# A minibinder against an S24/S26 peptidase domain protein

The starting design was a 75-residue minibinder that laid a helix and a neighboring strand against its target, a peptidase S24/S26A/S26B/S26C domain-containing protein. All structures and binding effects described here were computed, not measured.

Target sequence: MLTHDQIWNALDRLAERAGLSASALAKRAGLDPTTFNKSKRITPDGRERWPSTESVAKALAATGTTVDTFVQFIEDTARSVQAVPLLGFAEAGTGGYFDDGGFPVGKGWDEVGLPSVNDEHAYALEISGDSMKPAYRDGDVIIVSPGSPIRRGDRVVVKTKDGEVMVKELKRRTAKVIELQSLNPAHKDRVIDAKNVEWIARIVWASQ

Starting binder sequence: SFNSPNGVRLVEQPGDGEYIFEALDADGKVHRVRLRLFFDEDNNIKGMEADVDDLDEDKQLPLVLLAVREVKKLR

Modelled complex:
Amino acid sequence: MLTHDQIWNALDRLAERAGLSASALAKRAGLDPTTFNKSKRITPDGRERWPSTESVAKALAATGTTVDTFVQFIEDTARSVQAVPLLGFAEAGTGGYFDDGGFPVGKGWDEVGLPSVNDEHAYALEISGDSMKPAYRDGDVIIVSPGSPIRRGDRVVVKTKDGEVMVKELKRRTAKVIELQSLNPAHKDRVIDAKNVEWIARIVWASQ
Amino acid sequence: SFNSPNGVRLVEQPGDGEYIFEALDADGKVHRVRLRLFFDEDNNIKGMEADVDDLDEDKQLPLVLLAVREVKKLR
Repeated sequence: MLTHDQIWNALDRLAERAGLSASALAKRAGLDPTTFNKSKRITPDGRERWPSTESVAKALAATGTTVDTFVQFIEDTARSVQAVPLLGFAEAGTGGYFDDGGFPVGKGWDEVGLPSVNDEHAYALEISGDSMKPAYRDGDVIIVSPGSPIRRGDRVVVKTKDGEVMVKELKRRTAKVIELQSLNPAHKDRVIDAKNVEWIARIVWASQ
Repeated sequence: SFNSPNGVRLVEQPGDGEYIFEALDADGKVHRVRLRLFFDEDNNIKGMEADVDDLDEDKQLPLVLLAVREVKKLR
């Protein structure tokens, strides 16, 4: 979910890039000069006020900025500090929490501050239950980097289209299959049809 | 149940540049997003029009932008 701060910060960046104040941007867009003022972003009773679709569309047109660029400003603003969303494994197995690239969506996630992992889409998963033992215990935190390249021997999180979420070591990846080695020597390796994989992402850190 | 990790899914494409999505709001309610996009020759989105059913105009933009991001992945 996109947040109130992300959207308004993107508008501020739009104005800054154009060399305009918030009021000058609104005026250029043919809007009331106060439309984008900071005093209008929270109502007097403390409620969040969002810019309208029409107001943003007019501001983009007035500055010659594409909608794609505006969305990029939103995403860039979210990464000014390396804070990563913290999710549970129950959420990882449920629809609605990740985009098609395996990135968390929405707002209201808890966050953890970590050293930069050189991936703006990185997120944290908190392990719930015993299914990842002995590699990971209940309450352990792993950092997942969807944007990092995955190599043979890397530990990965894999979500199947059936909703199964697993942590394994990548043994081999082809266009047709993904071969995964169990981290628990008592369990067998998995071979998964590549078309049944919803997403796969590299684990780059664990809290152990 | 709403089975999309993005909180948004394409329901229909009535015409070129026209999309109907379903999207989750912050309260977990599903809304229908009607979206019309205007593309330049490089496939950039140079303009947009949208409306979100059953949601005040000043609350629609977050859902509209989620739908826009989804269109870029489809194209």

The binder's helix presented L61, P62, L65 and L66 to a largely nonpolar target surface made of L2, I7, W50, P51, T53, V56 and F70. Farther along the helix, R69 rested on target V71. M48, on the binder's fourth strand, lay against target T53 and V67, while the loop residue I45 packed and hydrogen-bonded with target V67 and D68. Binder E57 sat near a like charge, target E54.

Each candidate carried one binder mutation and was compared with the reference, the best design up to that point.

## The fourth strand and outlying positions

The first candidate was G47M, and its predicted affinity was diminished versus the reference. On the fourth strand, G47 had only grazed target V67, and methionine did no more, although binder L61 picked up a contact with target I7. The contacts did not explain the loss. One possibility is that a long side chain fitted poorly in a place built around glycine. The starting design remained the reference.

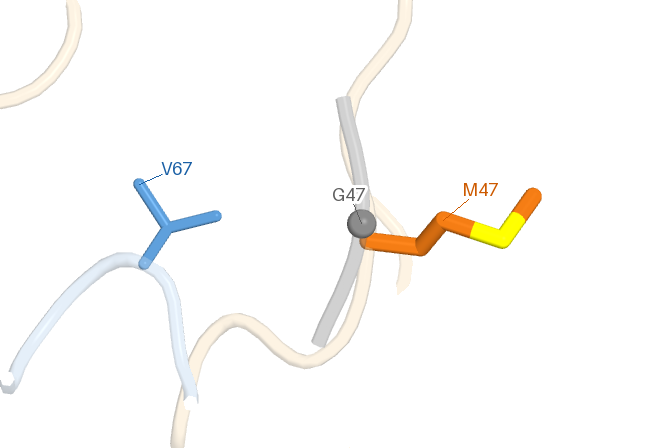
G47M beside target V67, with the old side chain in gray, the new one in orange and target residues in blue. These views use one predicted model apiece and draw its polar contacts as dashes; the text follows the consensus of the predictions, so the two can differ.

Carrying A26M, the binder was essentially unchanged in predicted binding. This loop alanine had brushed target M1, and the longer methionine packed against it properly. A new nonpolar contact at the end of the target chain, where residues are often mobile, was apparently worth little, and the mutation was not kept.

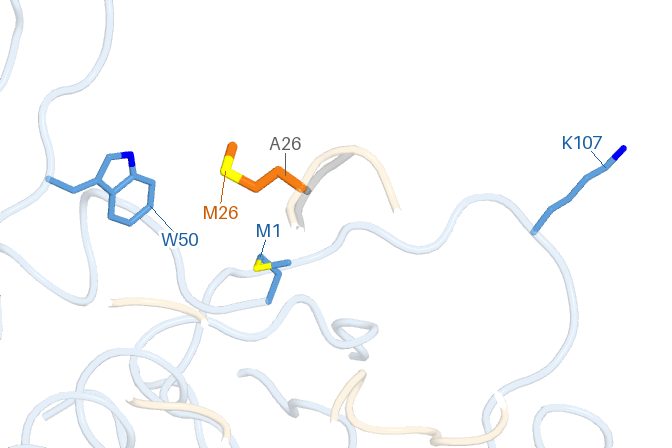
A26M with target M1, W50 and K107.

The A26D mutant also preserved binding in the prediction. Aspartate gave up the light touch on target M1, found no steady partner, and came with a shift in the binder's pose. Since a small, a large nonpolar and an acidic residue all fared alike, position 26 seemed to contribute little. Alanine stayed.

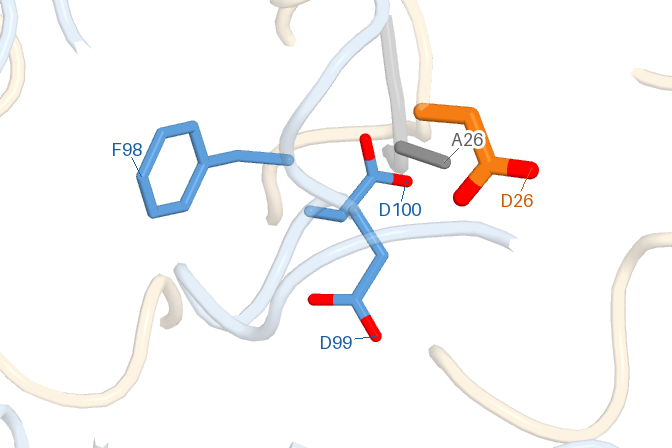
A26D with target F98, D99 and D100, the old binder laid onto the new pose.

With N43V present, the binder's hold on the target was expected to stay about the same. The loop asparagine had been in marginal contact with target D68, whereas valine had no lasting contact. Binder R75 formed a salt bridge with D68, but this brought no net advantage, and the reference stood.

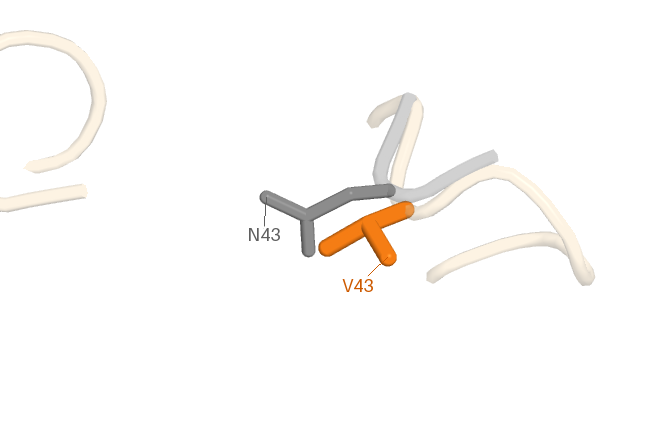
N43V, with no target residue near enough to be drawn.

Next came S4D, which was predicted to do little to binding. Neither serine nor aspartate engaged the target from this loop near the binder's N-terminus, so the added charge had no partner. Elsewhere, binder L61 lost its packing on target V56 and L65 its packing on target F70, without evident cost. The mutation was set aside.

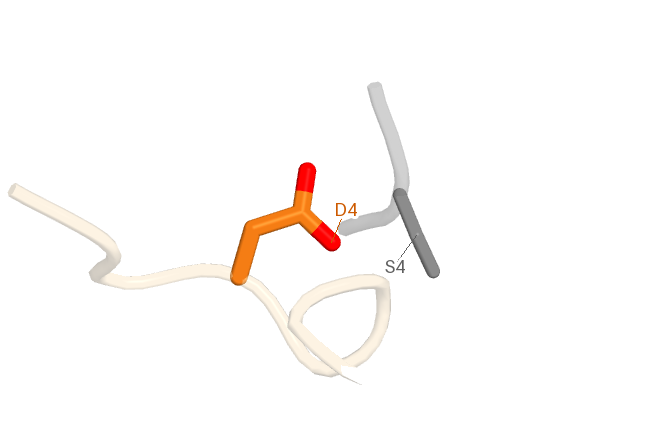
S4D, with the old binder laid onto the new pose and no target residue within drawing range.

The computed binding call for N3W was no appreciable change. Tryptophan offers a broad surface for burial, but in this same loop it made no steady target contact, just as asparagine had made none. Binder L61 gained a contact with target I7 while L65 lost the one with target F70. N3 was retained.

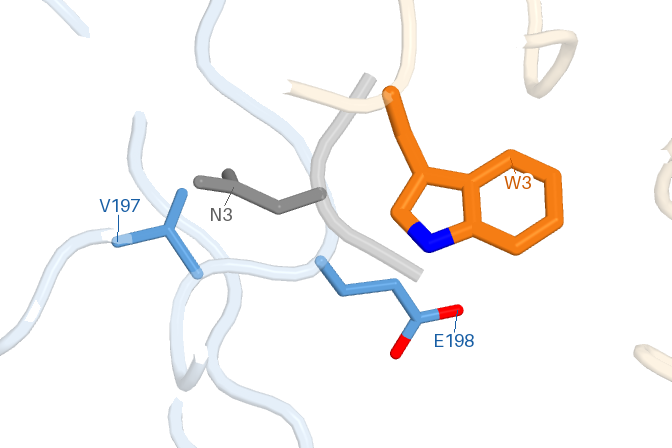
N3W with target V197 and E198, the old binder laid onto the new pose.

## The helix and the flanking loop

For K73R, predicted affinity remained at the level of the reference. The exchange kept a positive charge near the end of the binder's helix, where neither lysine nor arginine held a target partner. Arginine's extra hydrogen-bonding capacity presumably went unused, and the mutation was not adopted.

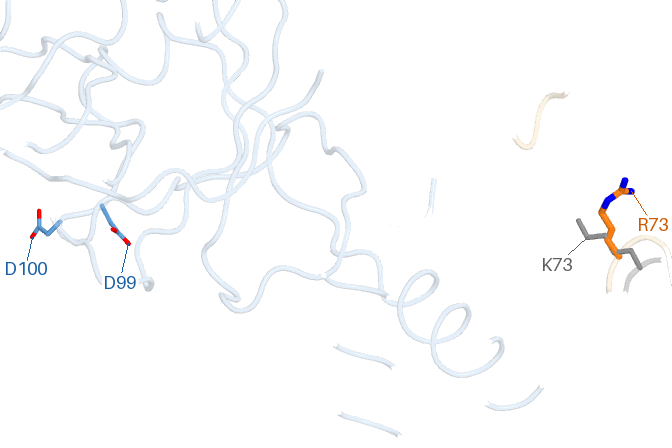
K73R with target D99 and D100.

Carrying P62L, the binder was severely impaired in modelled binding. P62, early in the helix, had nestled against target I7 and W50; with leucine, the binder could no longer be placed reliably on the target. Proline's compact ring stacks well on tryptophan and suits the first turn of a helix. Leucine is also nonpolar, so the likely problem was its shape or the loss of backbone restraint. Proline was kept.

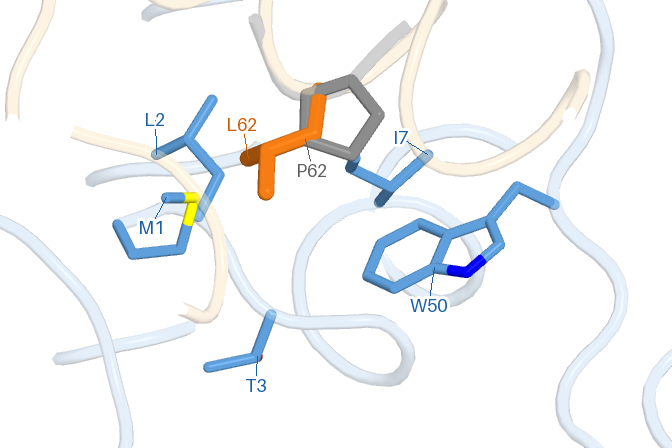
P62L laid onto the earlier design's pose, with target M1, L2, T3, I7 and W50.

The I45K mutant showed greatly diminished binding in the prediction. From its loop, I45 had packed on target V67 and D68, while its backbone hydrogen-bonded to the backbone of V67 and to D68. The lysine variant yielded no dependable pose. Although an acidic residue was nearby, a flexible, charged side chain probably could not replace isoleucine's cover over V67, which may also have steadied the hydrogen bonds. The reference was unchanged.

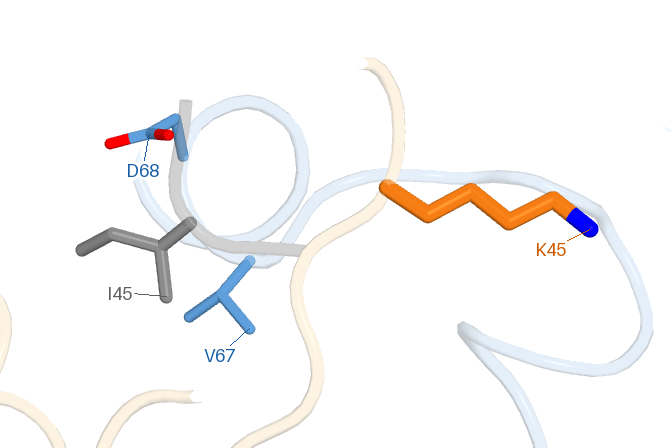
I45K laid onto the earlier design's pose, with target V67 and D68.

With K72R in place, the binder's hold on the target was predicted to tighten. Late in the helix, K72 had scarcely reached target D68. Arginine packed against that residue and formed a salt bridge with it, although binder L65 lost contact with target F70. The longer reach of arginine and its flat guanidinium group, well matched to a carboxylate, plausibly explained the gain. The same exchange at position 73 had found no such partner. This candidate became the reference.

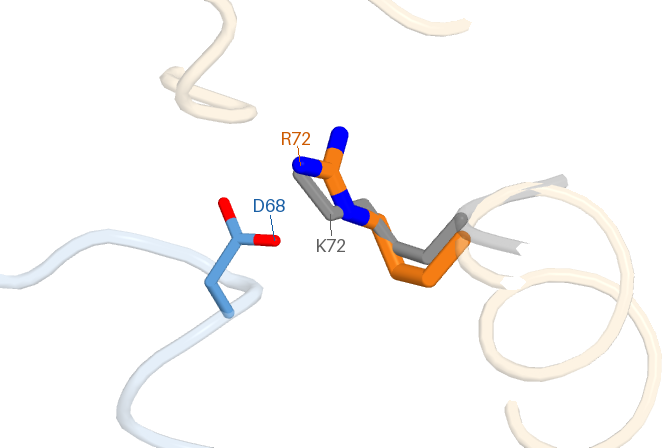
K72R with target D68.

## The strands and the loop before the helix

E22D was examined next and was predicted to leave binding much as it was. On the binder's second strand, glutamate had no steady target contact, and neither did aspartate. Shortening the side chain while keeping its charge altered nothing evident at the interface, so the K72R design remained the reference.

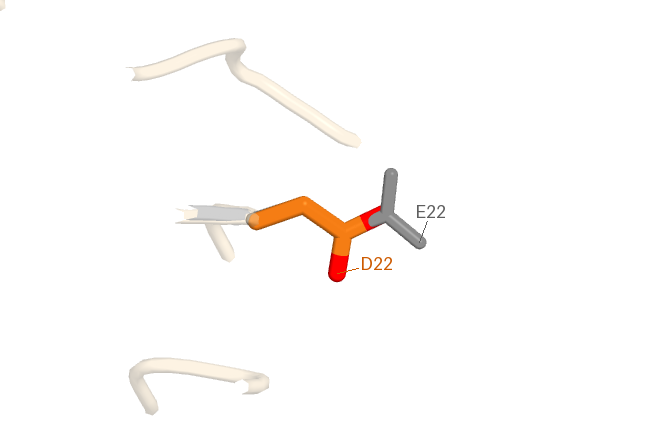
E22D, with the old binder laid onto the new pose and no target residue close enough to show.

The computed call for M48Q was a large loss of binding. Methionine had extended from the fourth strand onto target T53 and V67, and with glutamine no trustworthy arrangement of the complex emerged. The two side chains are similar in length, which pointed to polarity as the cause: an amide gives up hydrogen bonds to water on burial, and this surface probably offered little in return. Methionine stayed.

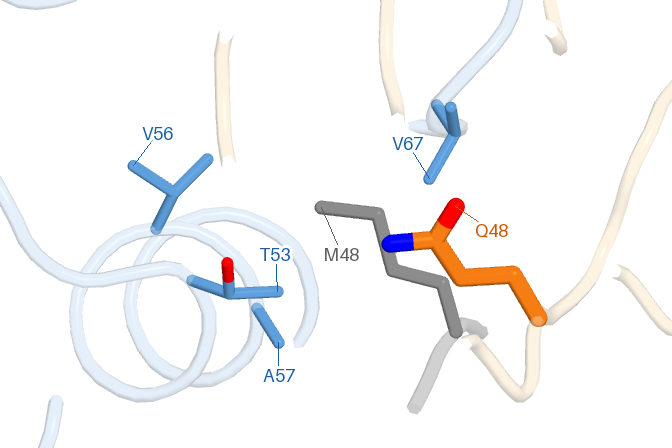
M48Q with target T53, V56, A57 and V67.

With K59E, predicted affinity improved over the reference. In the loop before the helix, lysine had only skimmed target W50. Glutamate instead formed a salt bridge with target R47, and neighboring binder D58 gained one with target R49. Binder E57 also ceased to sit close to target E54. Reversing the charge appeared to make this loop a better complement to the target's arginines, though the shares of the individual contacts could not be separated. K59E joined K72R in the new reference.

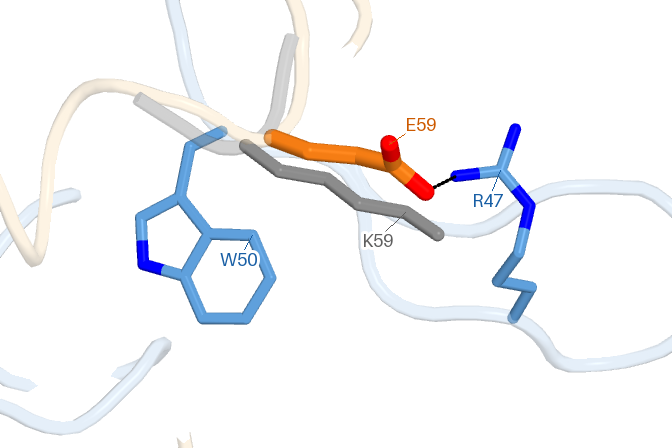
K59E with target R47 and W50.

Carrying A50K, the binder was far weaker in predicted binding. A50, on the fourth strand close to M48, had made only glancing contact with target T53, yet lysine left the binder without a reliable pose. A light contact evidently did not mean spare room. The long, charged side chain may have crowded the interface or been denied water there, and it was discarded.

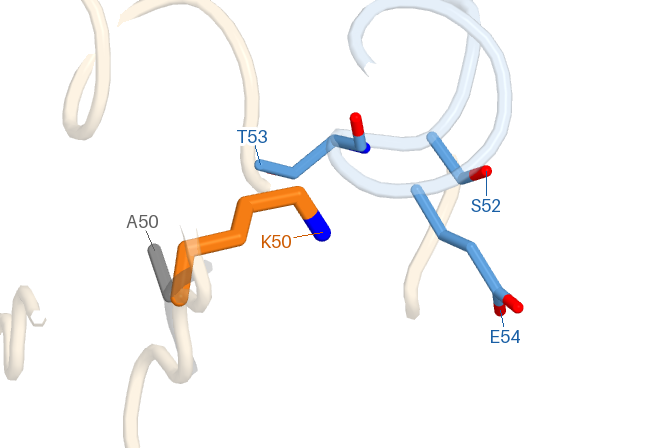
A50K laid onto the earlier design's pose, with target S52, T53 and E54.

The E22D mutant was then made again, now alongside K59E and K72R, and predicted binding was preserved. As before, neither acidic side chain held the target from the second strand. The altered charge pairing at the interface had given this position no new role, and glutamate remained.

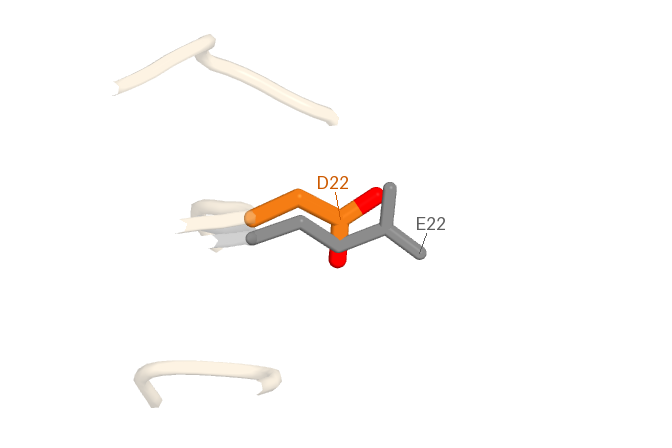
E22D, with no target residue near enough to appear.

## The target surface around V67 and V71

Once R69M was introduced, the binder was expected to grip the target more tightly. From the helix, arginine had rested on target V71 alone; methionine packed on target L2, V71 and I74. Binder L61 traded target T53 for W50 and V56, L65 regained target F70, and D58 lost its packing against target R49. Methionine likely suited this nonpolar patch because it could settle among the side chains without bringing a charge. R69M was carried into the reference.

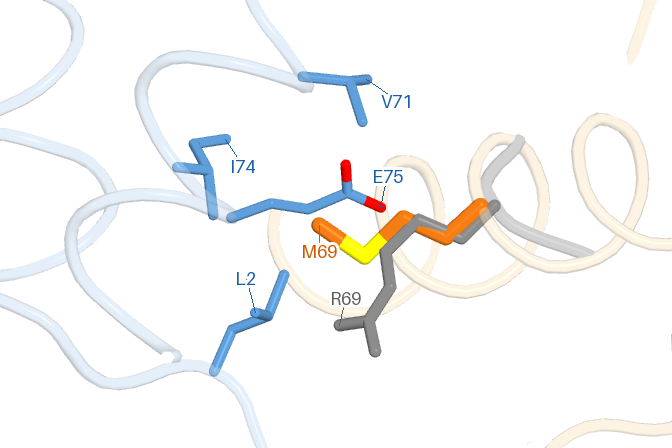
R69M with target L2, V71, I74 and E75.

M48Q was revisited on this reference and was predicted to reduce binding sharply. Methionine by now lay against target V56 as well as T53 and V67, and glutamine again gave no credible pose. The improvements elsewhere did not compensate, which suggested that nonpolar packing here was still essential. The mutation was dropped.

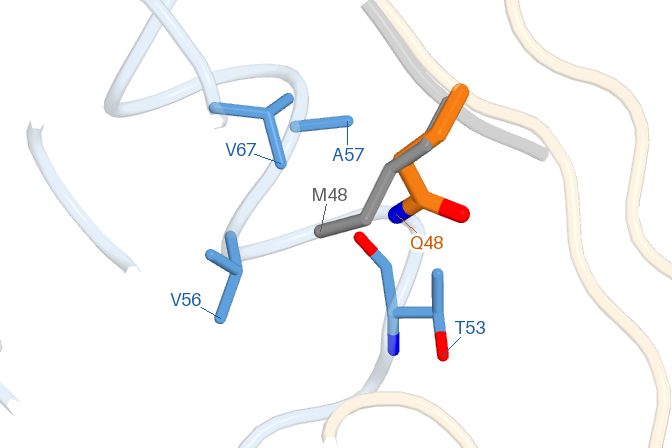
M48Q laid onto the earlier design's pose, with target T53, V56, A57 and V67.

The predicted binding call for M48D was a heavy loss. Aspartate abandoned methionine's packing on target T53, V56 and V67 and merely brushed target T66, V67 and D68 in a shifted pose. Binder I45 lost its packing on V67 and its hydrogen bonds to V67 and D68. Binder F2 came to rest on target I7, W50 and S52, which did not make up the difference. Like glutamine, aspartate seemed too polar for this site, and the reference stood.

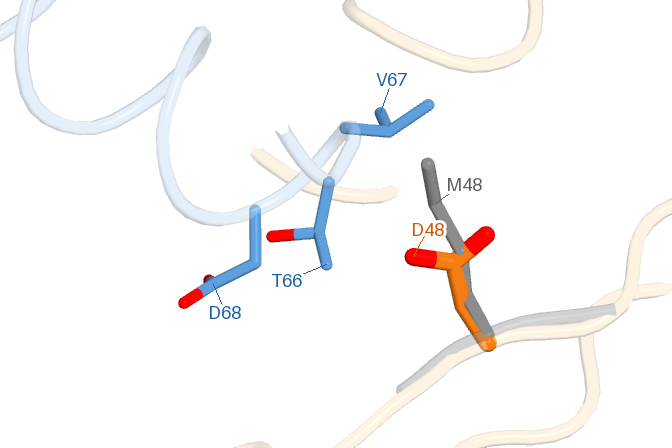
M48D with target T66, V67 and D68, the old binder laid onto the new pose.

## The whole interface

The best design combined K59E, R69M and K72R. Its predicted binding was far better than that of the starting design, and its interface was modelled with confidence.

Final binder sequence: SFNSPNGVRLVEQPGDGEYIFEALDADGKVHRVRLRLFFDEDNNIKGMEADVDDLDEDEQLPLVLLAVMEVRKLR

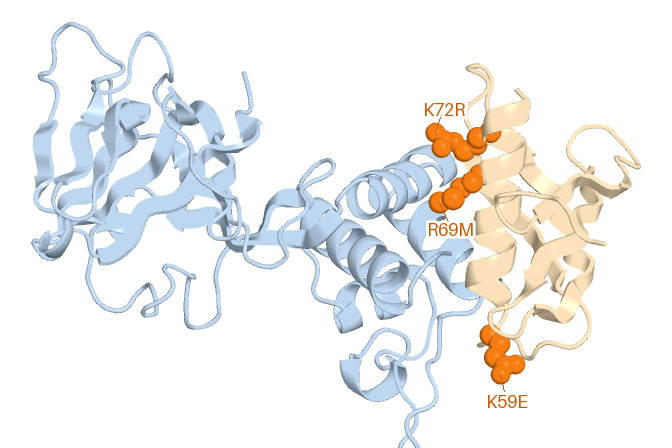
The final complex, with the target in pale blue, the binder in pale orange and the side chains that differ from the start as orange spheres.

The predictions favored a nonpolar center. Binder I45 covered target V67 and supplied backbone hydrogen bonds, M48 lay on target T53, V56 and V67, and compact P62 fitted against target I7 and W50. M69 extended this surface over target L2, V71 and I74. The helix leucines L61, L65 and L66 filled out the packing, although they were never mutated.

Around that center, the predictions favored charges placed within reach of opposite ones. Acidic binder residues D58 and E59 met target R47, with D58 also pairing with target R49 and hydrogen-bonding to the backbone of W50. At the other end, binder R72 bridged to target D68 and E75.

Mutations at binder positions 3, 4, 22, 26, 43 and 73 made little computed difference. The changes to avoid, by these predictions, were polar or charged side chains at 45 and 48, leucine in place of P62, and long side chains in place of the small strand residues G47 and A50.